# Mutating a nanobody against an archaeal DUF91 protein

The target was a DUF91 domain-containing protein from Archaea, or possibly one domain of it.

Target sequence: MIKAKLIKHDRYVKELVSLIRPNYDSISTHIFLSNNKRVIGEIDIVAEKNGKIDVFEVKCSYRIYKARQQLRKIKKYLDKPINNFFFYCGSANLLHLINI

Starting nanobody, numbered sequentially along the chain: QVQLVESGGGLVQAGGSLTLSCVASGRTSSLIAMGWFRQAPGKEREFVAAIILFLDSTNYADSVKGRFTISRDDAKNTVYLQMNSLKPEETAVYYCAAASSIRFGLYEELVDYWGQGTQVTVSS

Predicted structure:
């Protein structure tokens, strides 16, 4: 159950990366978010274009409120300004622009 | 929230060209995609073209590929549809559409905002 969900999540991350890659200069996945040497979270996708970064939170199901909470945490603790926040629901193939 | 206003429609001879404009106002920063649909008399509304704003990625209906071009001017919050080599069967009301969510294309069921429509008439 948990392992199958992680495999599915990683497949959705790879799917989304392939769809967005042509328009970004660089893409990183599974980036650890740290506060004073302690890992406090993980960022699914960080994509950079022209010195600006976009952040994507990936869920298997339509858990938009959970995704919004994670994105707020990323905004608070990442020491770079973030241009756009997105939520991707893999099972629905749905990309949402999130306002934070 | 968001208002869309089309312009540029009119009468044109077959083989001719027109450029449609759609100006977005209001909370335009919430938009992820903009595009065009059209509805001919007695027919269902159909997709024409879309642009995914953060990707600068465009897609087109097969029937218009190579003849129509969608583009944007972010400073003016405006999307354009350049229509070349127009055919009489492309006579329709053209609607601007916008959405805050996508499936990597602009699908009618995901459209959040519609313009009033602009008439394009292509005479033979």
């Amino acid at each position: 159950m948990i392992k199958a969900k992680l495999i599915k999540h990683d497949r959705y991350v790879k799917e989304l990366v392939s769809l967005i890659r042509p328009n970004y200069d660089s893409i990183s996945t599974h980036i650890f978010l740290s506060n004073n040497k302690r890992v406090i979270g993980e960022i699914d996708i960080v994509a950079e274009k022209n010195g600006k970064i976009d952040v994507f939170e990936v869920k298997c199901s339509y858990r938009i409120y959970k995704a919004r909470q994670q994105l707020r945490k990323i905004k608070k603790y990442l020491d770079k300004p973030i241009n756009n926040f997105f939520f991707y629901c893999g099972s629905a193939n749905l990309l949402h622009l999130i306002n934070i | 929230q968001v208002q869309l206003v089309e312009s540029g429609g009119g009468l044109v001879q077959a083989g001719g060209s027109l450029t449609l404009s759609c100006v977005a106002s209001g909370r335009t920063s919430s938009l992820i995609a903009m595009g065009w649909f059209r509805q001919a008399p007695g027919k269902e509304r159909e997709f024409v073209a879309a642009i995914i704003l953060f990707l600068d990625s465009t897609n087109y209906a097969d029937s218009v590929k190579g003849r129509f071009t969608i583009s944007r001017d972010d400073a003016k919050n405006t999307v354009y549809l350049q229509m070349n080599s127009l055919k009489p069967e492309e006579t329709a009301v053209y609607y601007c559409a916008a959405a805050s969510s996508i499936r990597f294309g602009l699908y009618e069921e995901l459209v959040d905002y519609w313009g009033q429509g602009t008439q394009v008439t292509v005479s033979s």

All structures and outcomes here came from computational predictions of the interface, not from measurements.

## 1. L31I and I102T

The binder's Leu31, in CDR1, only grazed the target's Leu97. Ile102, in CDR3, packed against the target's Leu95 and shared a backbone hydrogen bond with it.

This design outperformed the starting nanobody in silico and became the template for further mutations. Ile31 remained peripheral, while Thr102 kept the backbone bond without the packing. The binder's Ser29 gained a hydrogen bond to the target's Asn99, and its Phe104 traded the target's Leu16 and Ile20 for Tyr88. Threonine may suit this backbone pairing because it favors strand conformations, though neither mutation was tested alone.

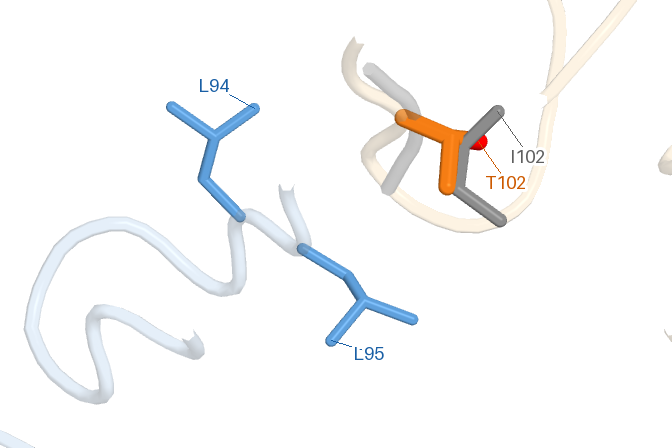
I102T near the target's Leu94 and Leu95, with the old side chain gray, the new one orange and target residues blue. Only one of the repeated predictions is pictured each time, with dashes for its possible hydrogen bonds; only those that persist from model to model count as bonds in the text.

## 2. S101D

Ser101, in CDR3, rested against the target's Leu94 and His96.

Aspartate here was predicted to impair binding severely. It hydrogen-bonded to His96 but left Leu94, and the binder's Phe54 lost the target's Ile20, Asn23 and Leu95. A charge beside a leucine probably fitted poorly, and the new bond apparently could not offset the disruption.

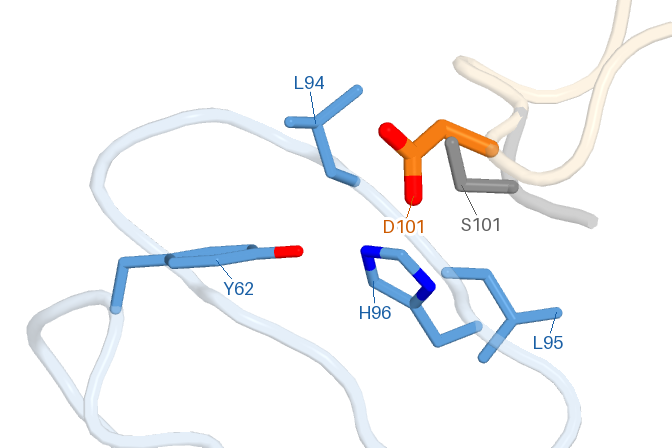
S101D with the target's Leu94, Leu95 and His96.

## 3. S57T and T102I

Ser57, in CDR2, had no stable contact with the target, and Thr102 bonded to the backbone of the target's Leu95.

The pair underperformed the template in silico. Thr57 stayed uninvolved. Ile102 packed on Leu95 again, but the binder's Ile32 lost that same residue, Phe54 lost the target's Ile20, and Ser29 lost its hydrogen bond. Together with the first design, this suggested that threonine suited position 102 better than isoleucine.

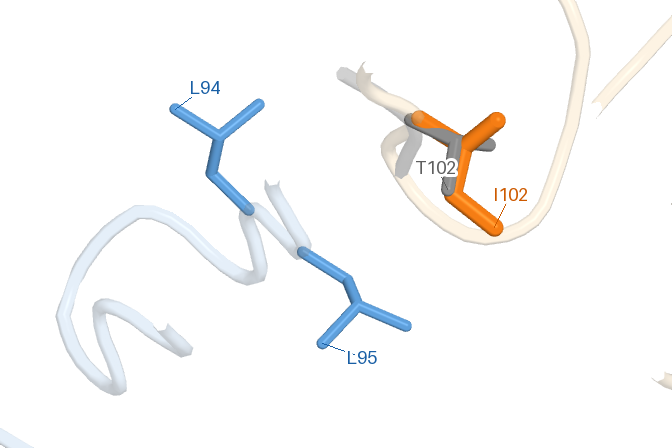
T102I beside the target's Leu94 and Leu95.

## 4. F54Y and T102N

Phe54, in CDR2, lay against the target's Ile20, Phe56, Phe86 and Leu95, with a backbone hydrogen bond to Asn23. Thr102 paired with the backbone of that same Leu95.

The design underperformed badly in silico, and no reliable binding pose emerged. A hydroxyl in a hydrophobic patch and the loss of threonine's branched side chain were both plausible causes.

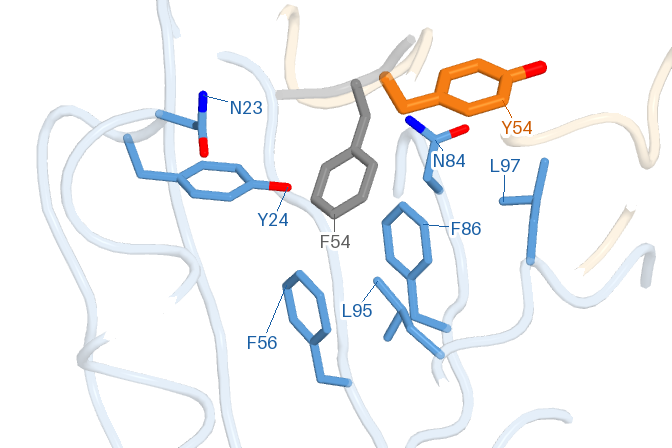
F54Y among the target's Asn23, Phe56, Phe86 and Leu95.

## 5. F54W and T102I

These mutations replaced Phe54, on the target's hydrophobic patch, and Thr102, bonded to the backbone of the target's Leu95.

Binding was predicted to be greatly impaired. Trp54 hydrogen-bonded to the target's Tyr24 and kept Phe86 and Leu95, but lost Ile20, Asn23 and Phe56. Ile102 added packing on Leu95, while the binder's Ile32 lost both Phe86 and Leu95. The larger ring may have crowded the patch, although Ile102 could have contributed.

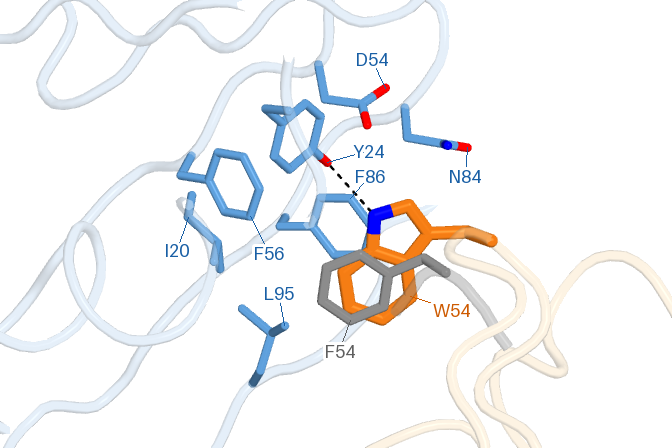
F54W with the target's Ile20, Tyr24, Phe56, Phe86 and Leu95.

## 6. F104W

Phe104, in CDR3, packed on the target's Leu19, Tyr88 and Leu95, where a helix met the strands.

Tryptophan outperformed phenylalanine in silico, so this design became the template. Trp104 kept all three contacts, reached the target's Leu16 and hydrogen-bonded to Asn93, though the binder's Ser29 lost its bond to Asn99. The indole probably filled this site more fully while offering an NH to its polar edge.

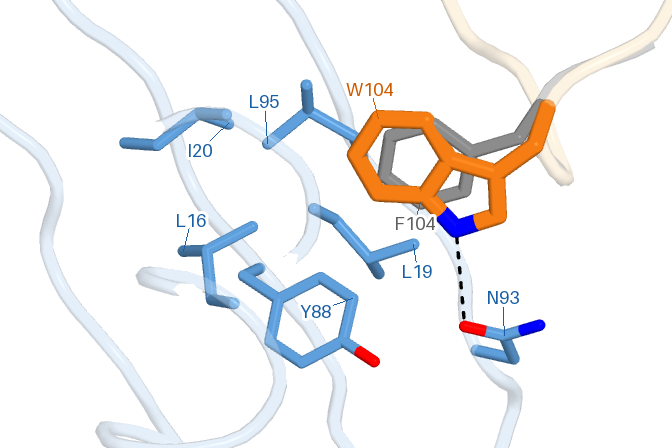
F104W among the target's Leu16, Leu19, Tyr88, Asn93 and Leu95.

## 7. I31Y and T102F

The binder's Ile31 just brushed the target's Leu97, while Thr102 held its backbone bond to Leu95.

With both aromatics, the design fell far short of the template in silico. Tyr31 gained nothing. Phe102 kept the bond and packed on the target's Leu19 and Leu95, but the binder's Trp104 lost Tyr88 and Leu95, and Ile32 also lost Leu95. The new ring at 102 likely competed for surface its neighbors already covered.

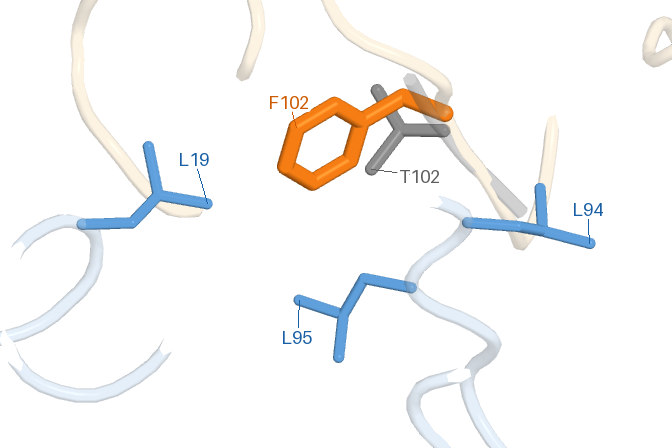
T102F near the target's Leu19, Leu94 and Leu95.

## 8. I32L and S101G

Ile32, in CDR1, packed on the target's Phe86 and Leu95, and the binder's Ser101 on Leu94 and His96.

These mutations were predicted to impair binding sharply. Leu32 exchanged Phe86 for His96, and Gly101 made only glancing contact with the target strand. Altered branching at 32, or lost packing and added flexibility at 101, could have been responsible.

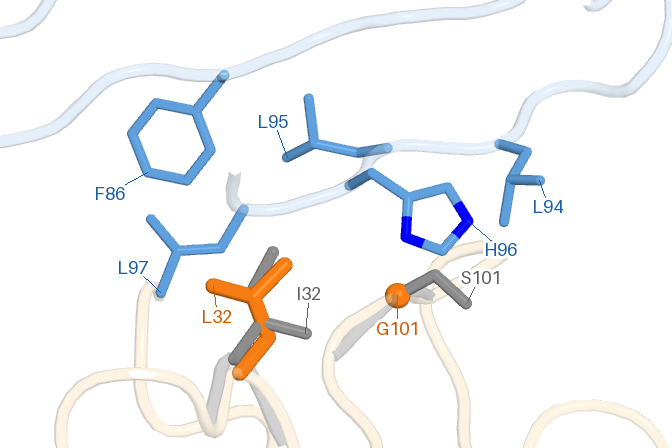
I32L and S101G with the target's Phe86 and Leu94 through Leu97.

## 9. S29D and I31A

Both CDR1 residues sat at the rim. Ser29 skimmed the target's Leu97 and Asn99, and Ile31 only Leu97.

The pair was predicted to improve binding and was carried forward in the new template. Asp29 and Ala31 touched the same residues just as lightly, so the contacts did not explain the gain.

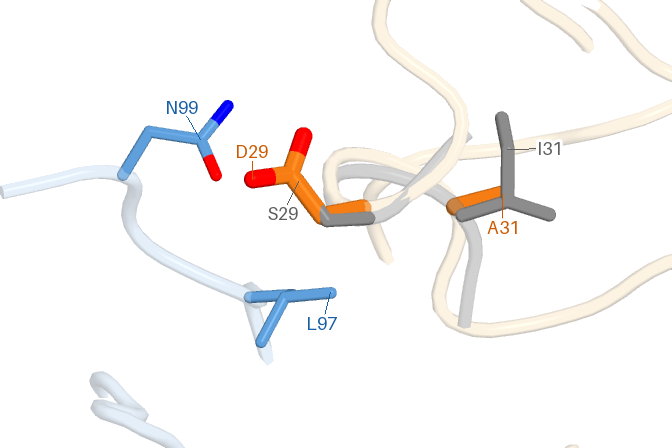
S29D and I31A near the target's Leu97 and Asn99.

## 10. I32T and F54N

In this template, Ile32 packed on the target's Phe86, Leu95 and Leu97. Phe54 covered the target's Ile20, Tyr24, Phe56, Phe86 and Leu95 and kept its backbone bond to Asn23.

In silico, the design underperformed by a wide margin. Neither new residue held a stable contact, the pose shifted, and the binder's Ser100 lost its backbone bond to Leu97. Making both side chains polar probably removed a hydrophobic anchor.

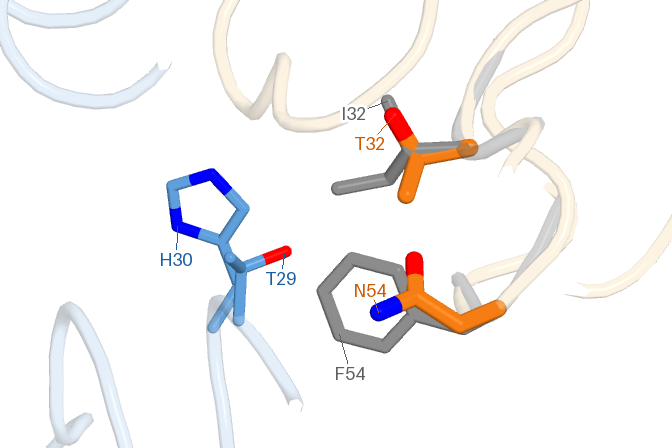
F54N and I32T near the target's Thr29 and His30, with the template laid onto the variant's pose.

## 11. F54M

Methionine alone replaced Phe54, whose ring spanned the target's patch from Ile20 and Tyr24 to Leu95.

The predicted result was a large impairment of binding. Met54 packed only on the target's Phe86 and Leu97, and the binder's Trp104 lost Tyr88. Hydrophobicity alone seemed insufficient, perhaps because a flexible chain could not reproduce the flat ring's fit.

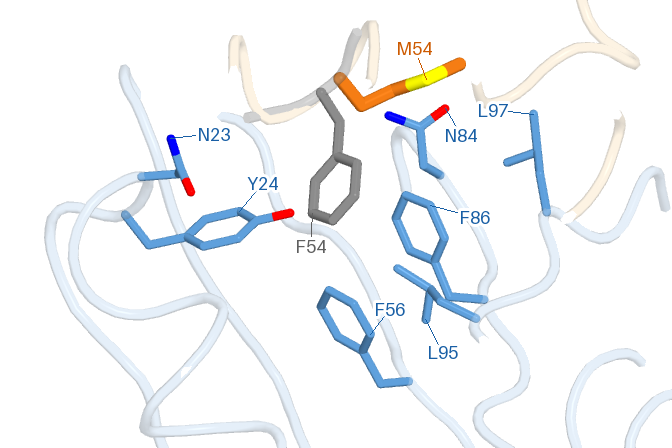
F54M with the target's Tyr24, Phe56, Phe86, Leu95 and Leu97.

## 12. L55R and T102Y

Leu55, in CDR2, leaned on the target's helix at Ile20 and Asn23. The binder's Thr102 paired with the backbone of Leu95.

This design heavily underperformed the template in silico and could not be placed on the target with confidence. A charge beside Ile20 or a bulky ring at 102 might each have disrupted the fit.

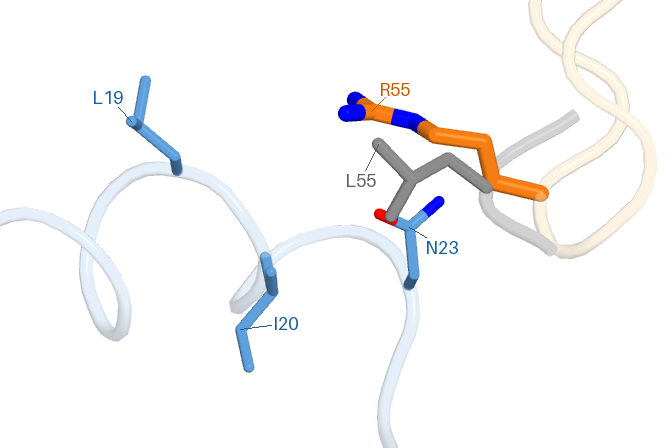
L55R beside the target's Leu19, Ile20 and Asn23.

## 13. F54Y and R103A

The binder's Phe54 occupied the hydrophobic patch around the target's Phe56 and Phe86, while Arg103, in CDR3, packed on the target's Leu94.

Together the mutations were predicted to impair binding substantially. Tyr54 merely brushed the target's Asn84, and Ala103 scarcely reached Asn93 and Leu94. Both positions had given up their packing, so either could have contributed.

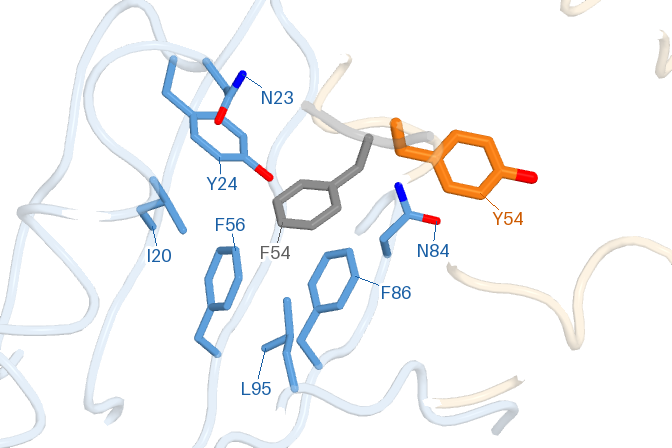
F54Y with the target's Tyr24, Phe56, Asn84, Phe86 and Leu95.

## 14. D29Q and R103N

The binder's Asp29 lightly touched the target's Leu97 and Asn99, and Arg103 lay against Leu94.

The template far outperformed this design in silico. Gln29 stayed marginal, while Asn103 hydrogen-bonded to the backbone of the target's Ala92 but left Leu94. The binder's Phe54 and Trp104 lost Phe56 and Tyr88, respectively. Arginine's long aliphatic stem may have mattered more than the new bond.

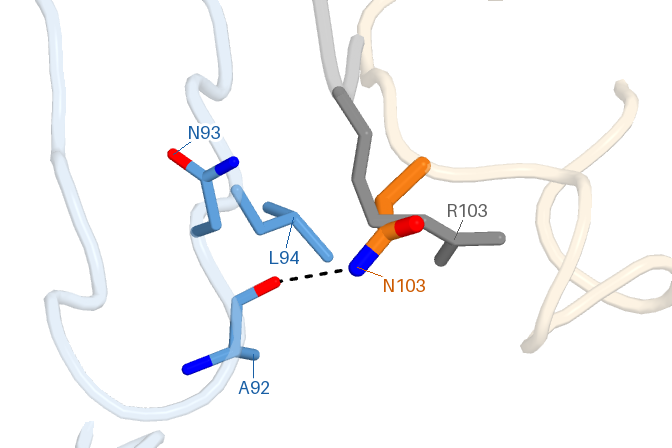
R103N near the target's Ala92, Asn93 and Leu94.

## 15. F54Y and S100V

The binder's Phe54 sat on the target's hydrophobic patch, and Ser100, in CDR3, shared a backbone hydrogen bond with the target's Leu97.

The combination underperformed in silico. Tyr54 moved to the target's Asn84 and Leu97, while Val100 packed on His96 and made a backbone hydrogen bond there instead. Other new packing, including the binder's Ile32 on His96, apparently did not make up for the vacated patch.

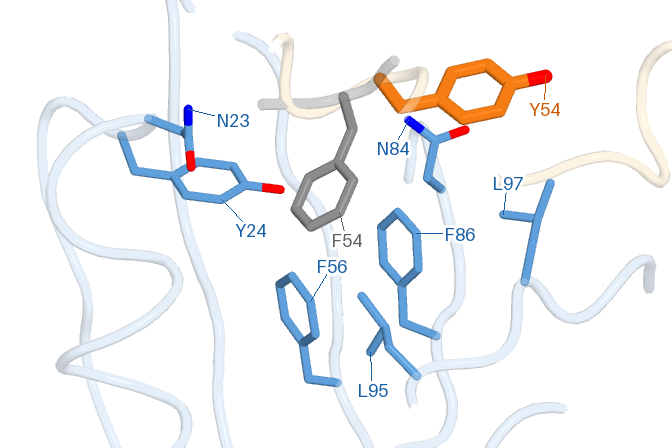
F54Y among the target's Phe56, Asn84, Phe86 and Leu97.

## 16. T102E

Thr102 contacted the target through its backbone bond to Leu95.

Glutamate alone was predicted to impair binding drastically, leaving no dependable pose. The side chain evidently mattered even at a backbone contact, perhaps because a long, charged group was costly beside the target's leucines.

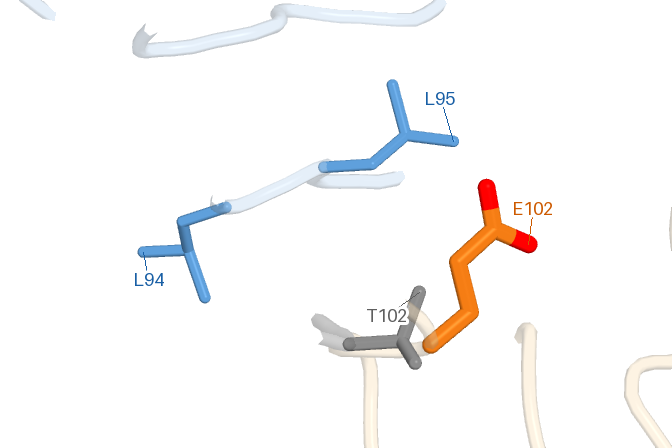
T102E near the target's Leu94 and Leu95, with the variant laid onto the template's pose.

## 17. D29E and S101Y

The binder's Asp29 grazed the target's Leu97 and Asn99, while Ser101 packed on Leu94 and His96.

This pair underperformed markedly in silico. Both replacements kept the same partners, and the binder's Ser30 even gained a hydrogen bond to Asn99. The contacts offered no explanation for the drop.

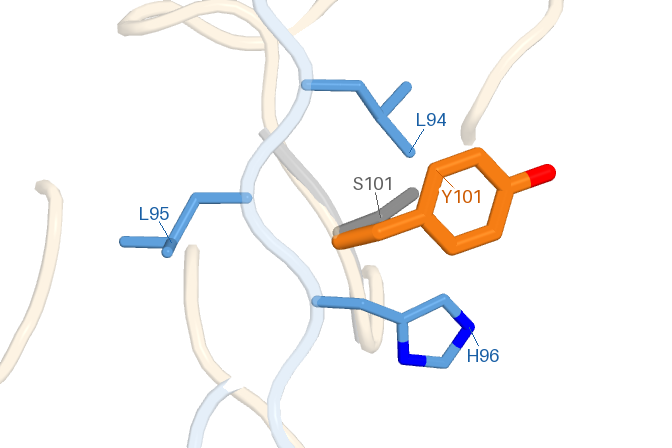
S101Y beside the target's Leu94, Leu95 and His96.

## 18. F54Y

This time the only change was a hydroxyl on Phe54, which packed on the target's Ile20, Tyr24, Phe56, Phe86 and Leu95.

That single addition was predicted to impair binding strongly. Tyr54 kept only Phe86 of those partners, shifted toward Asn84 and Leu97, and lost the backbone bond to Asn23. The binder's Trp104 also lost Tyr88. The patch probably could not accommodate the hydroxyl. Design 15 had suffered less, hinting that Val100 partly compensated.

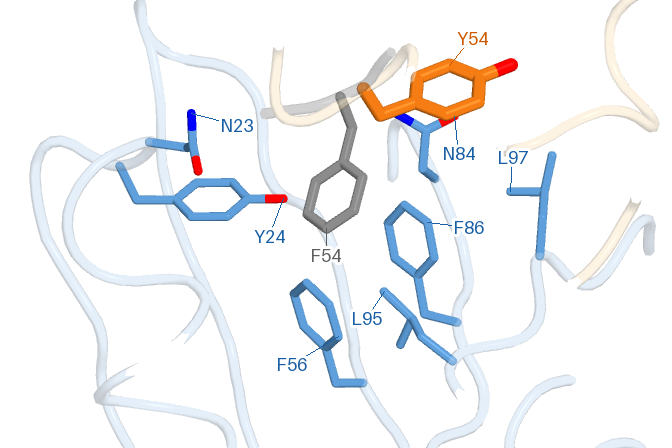
F54Y with the target's Asn23, Phe56, Asn84, Phe86 and Leu97.

## 19. D29R and F54L

The binder's Asp29 sat at the rim near the target's Leu97 and Asn99, while Phe54 bridged the target's helix and strands.

The design underperformed the template in silico. Arg29 remained peripheral. Leu54 kept the target's Tyr24, Phe56 and Phe86 but lost Ile20, Asn23 and Leu95. Leucine seemed a partial substitute for the ring, though the charge reversal at 29 was not tested separately.

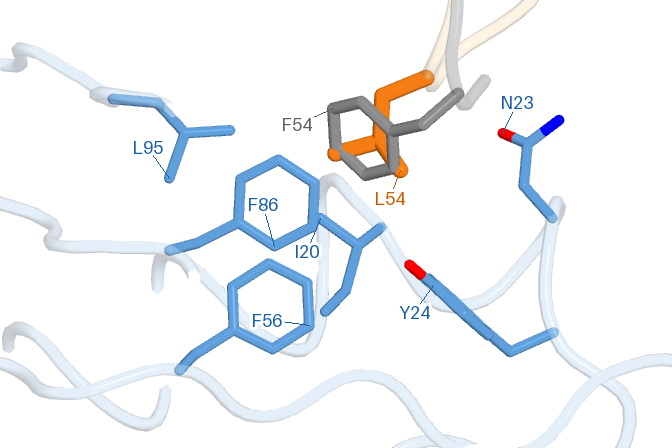
F54L among the target's Ile20, Tyr24, Phe56, Phe86 and Leu95.

## What the predictions favored

Design 9 was the best overall. Carrying S29D, L31A, I102T and F104W, it far outperformed the starting nanobody in silico, with a confidently predicted interface.

Final sequence: QVQLVESGGGLVQAGGSLTLSCVASGRTDSAIAMGWFRQAPGKEREFVAAIILFLDSTNYADSVKGRFTISRDDAKNTVYLQMNSLKPEETAVYYCAAASSTRWGLYEELVDYWGQGTQVTVSS

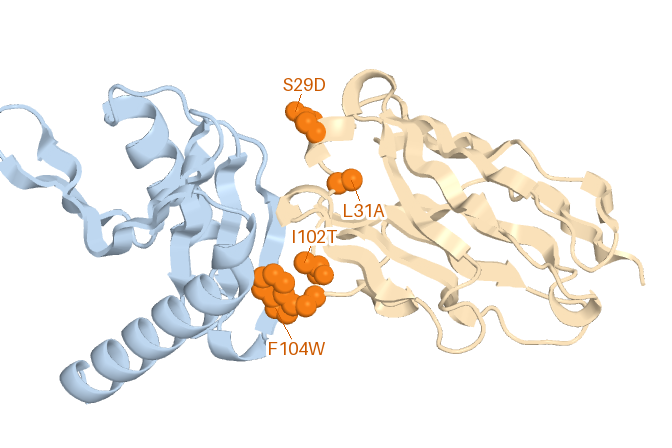
The final complex, with the target pale blue, the binder pale orange and side chains that differ from the start as orange spheres.

The predictions favored hydrophobic side chains closely fitted around the target's Leu95. The binder's Phe54 covered the patch by Phe56 and Phe86, flanked by Ile32 and Leu55, and every design that replaced it underperformed. Position 104 preferred tryptophan, which reached from the target's Leu16 and Leu19 to Tyr88 and bonded to Asn93.

Along the target's strand, the favored CDR3 made backbone bonds from Ser100 to Leu97 and from Thr102 to Leu95. It kept a small, neutral serine at 101 and compact threonine at 102, with Arg103 and Leu110 against the target's Leu94. Asp29 and Ala31 were favored together at the rim, for unclear reasons.

The clearest things to avoid were tyrosine or methionine at 54, aspartate at 101 and glutamate at 102. Aromatics at 101 or 102 and shorter side chains at 103 also fared poorly, though only in paired mutations. New hydrogen bonds generally did not help predicted binding when they came at the cost of hydrophobic packing.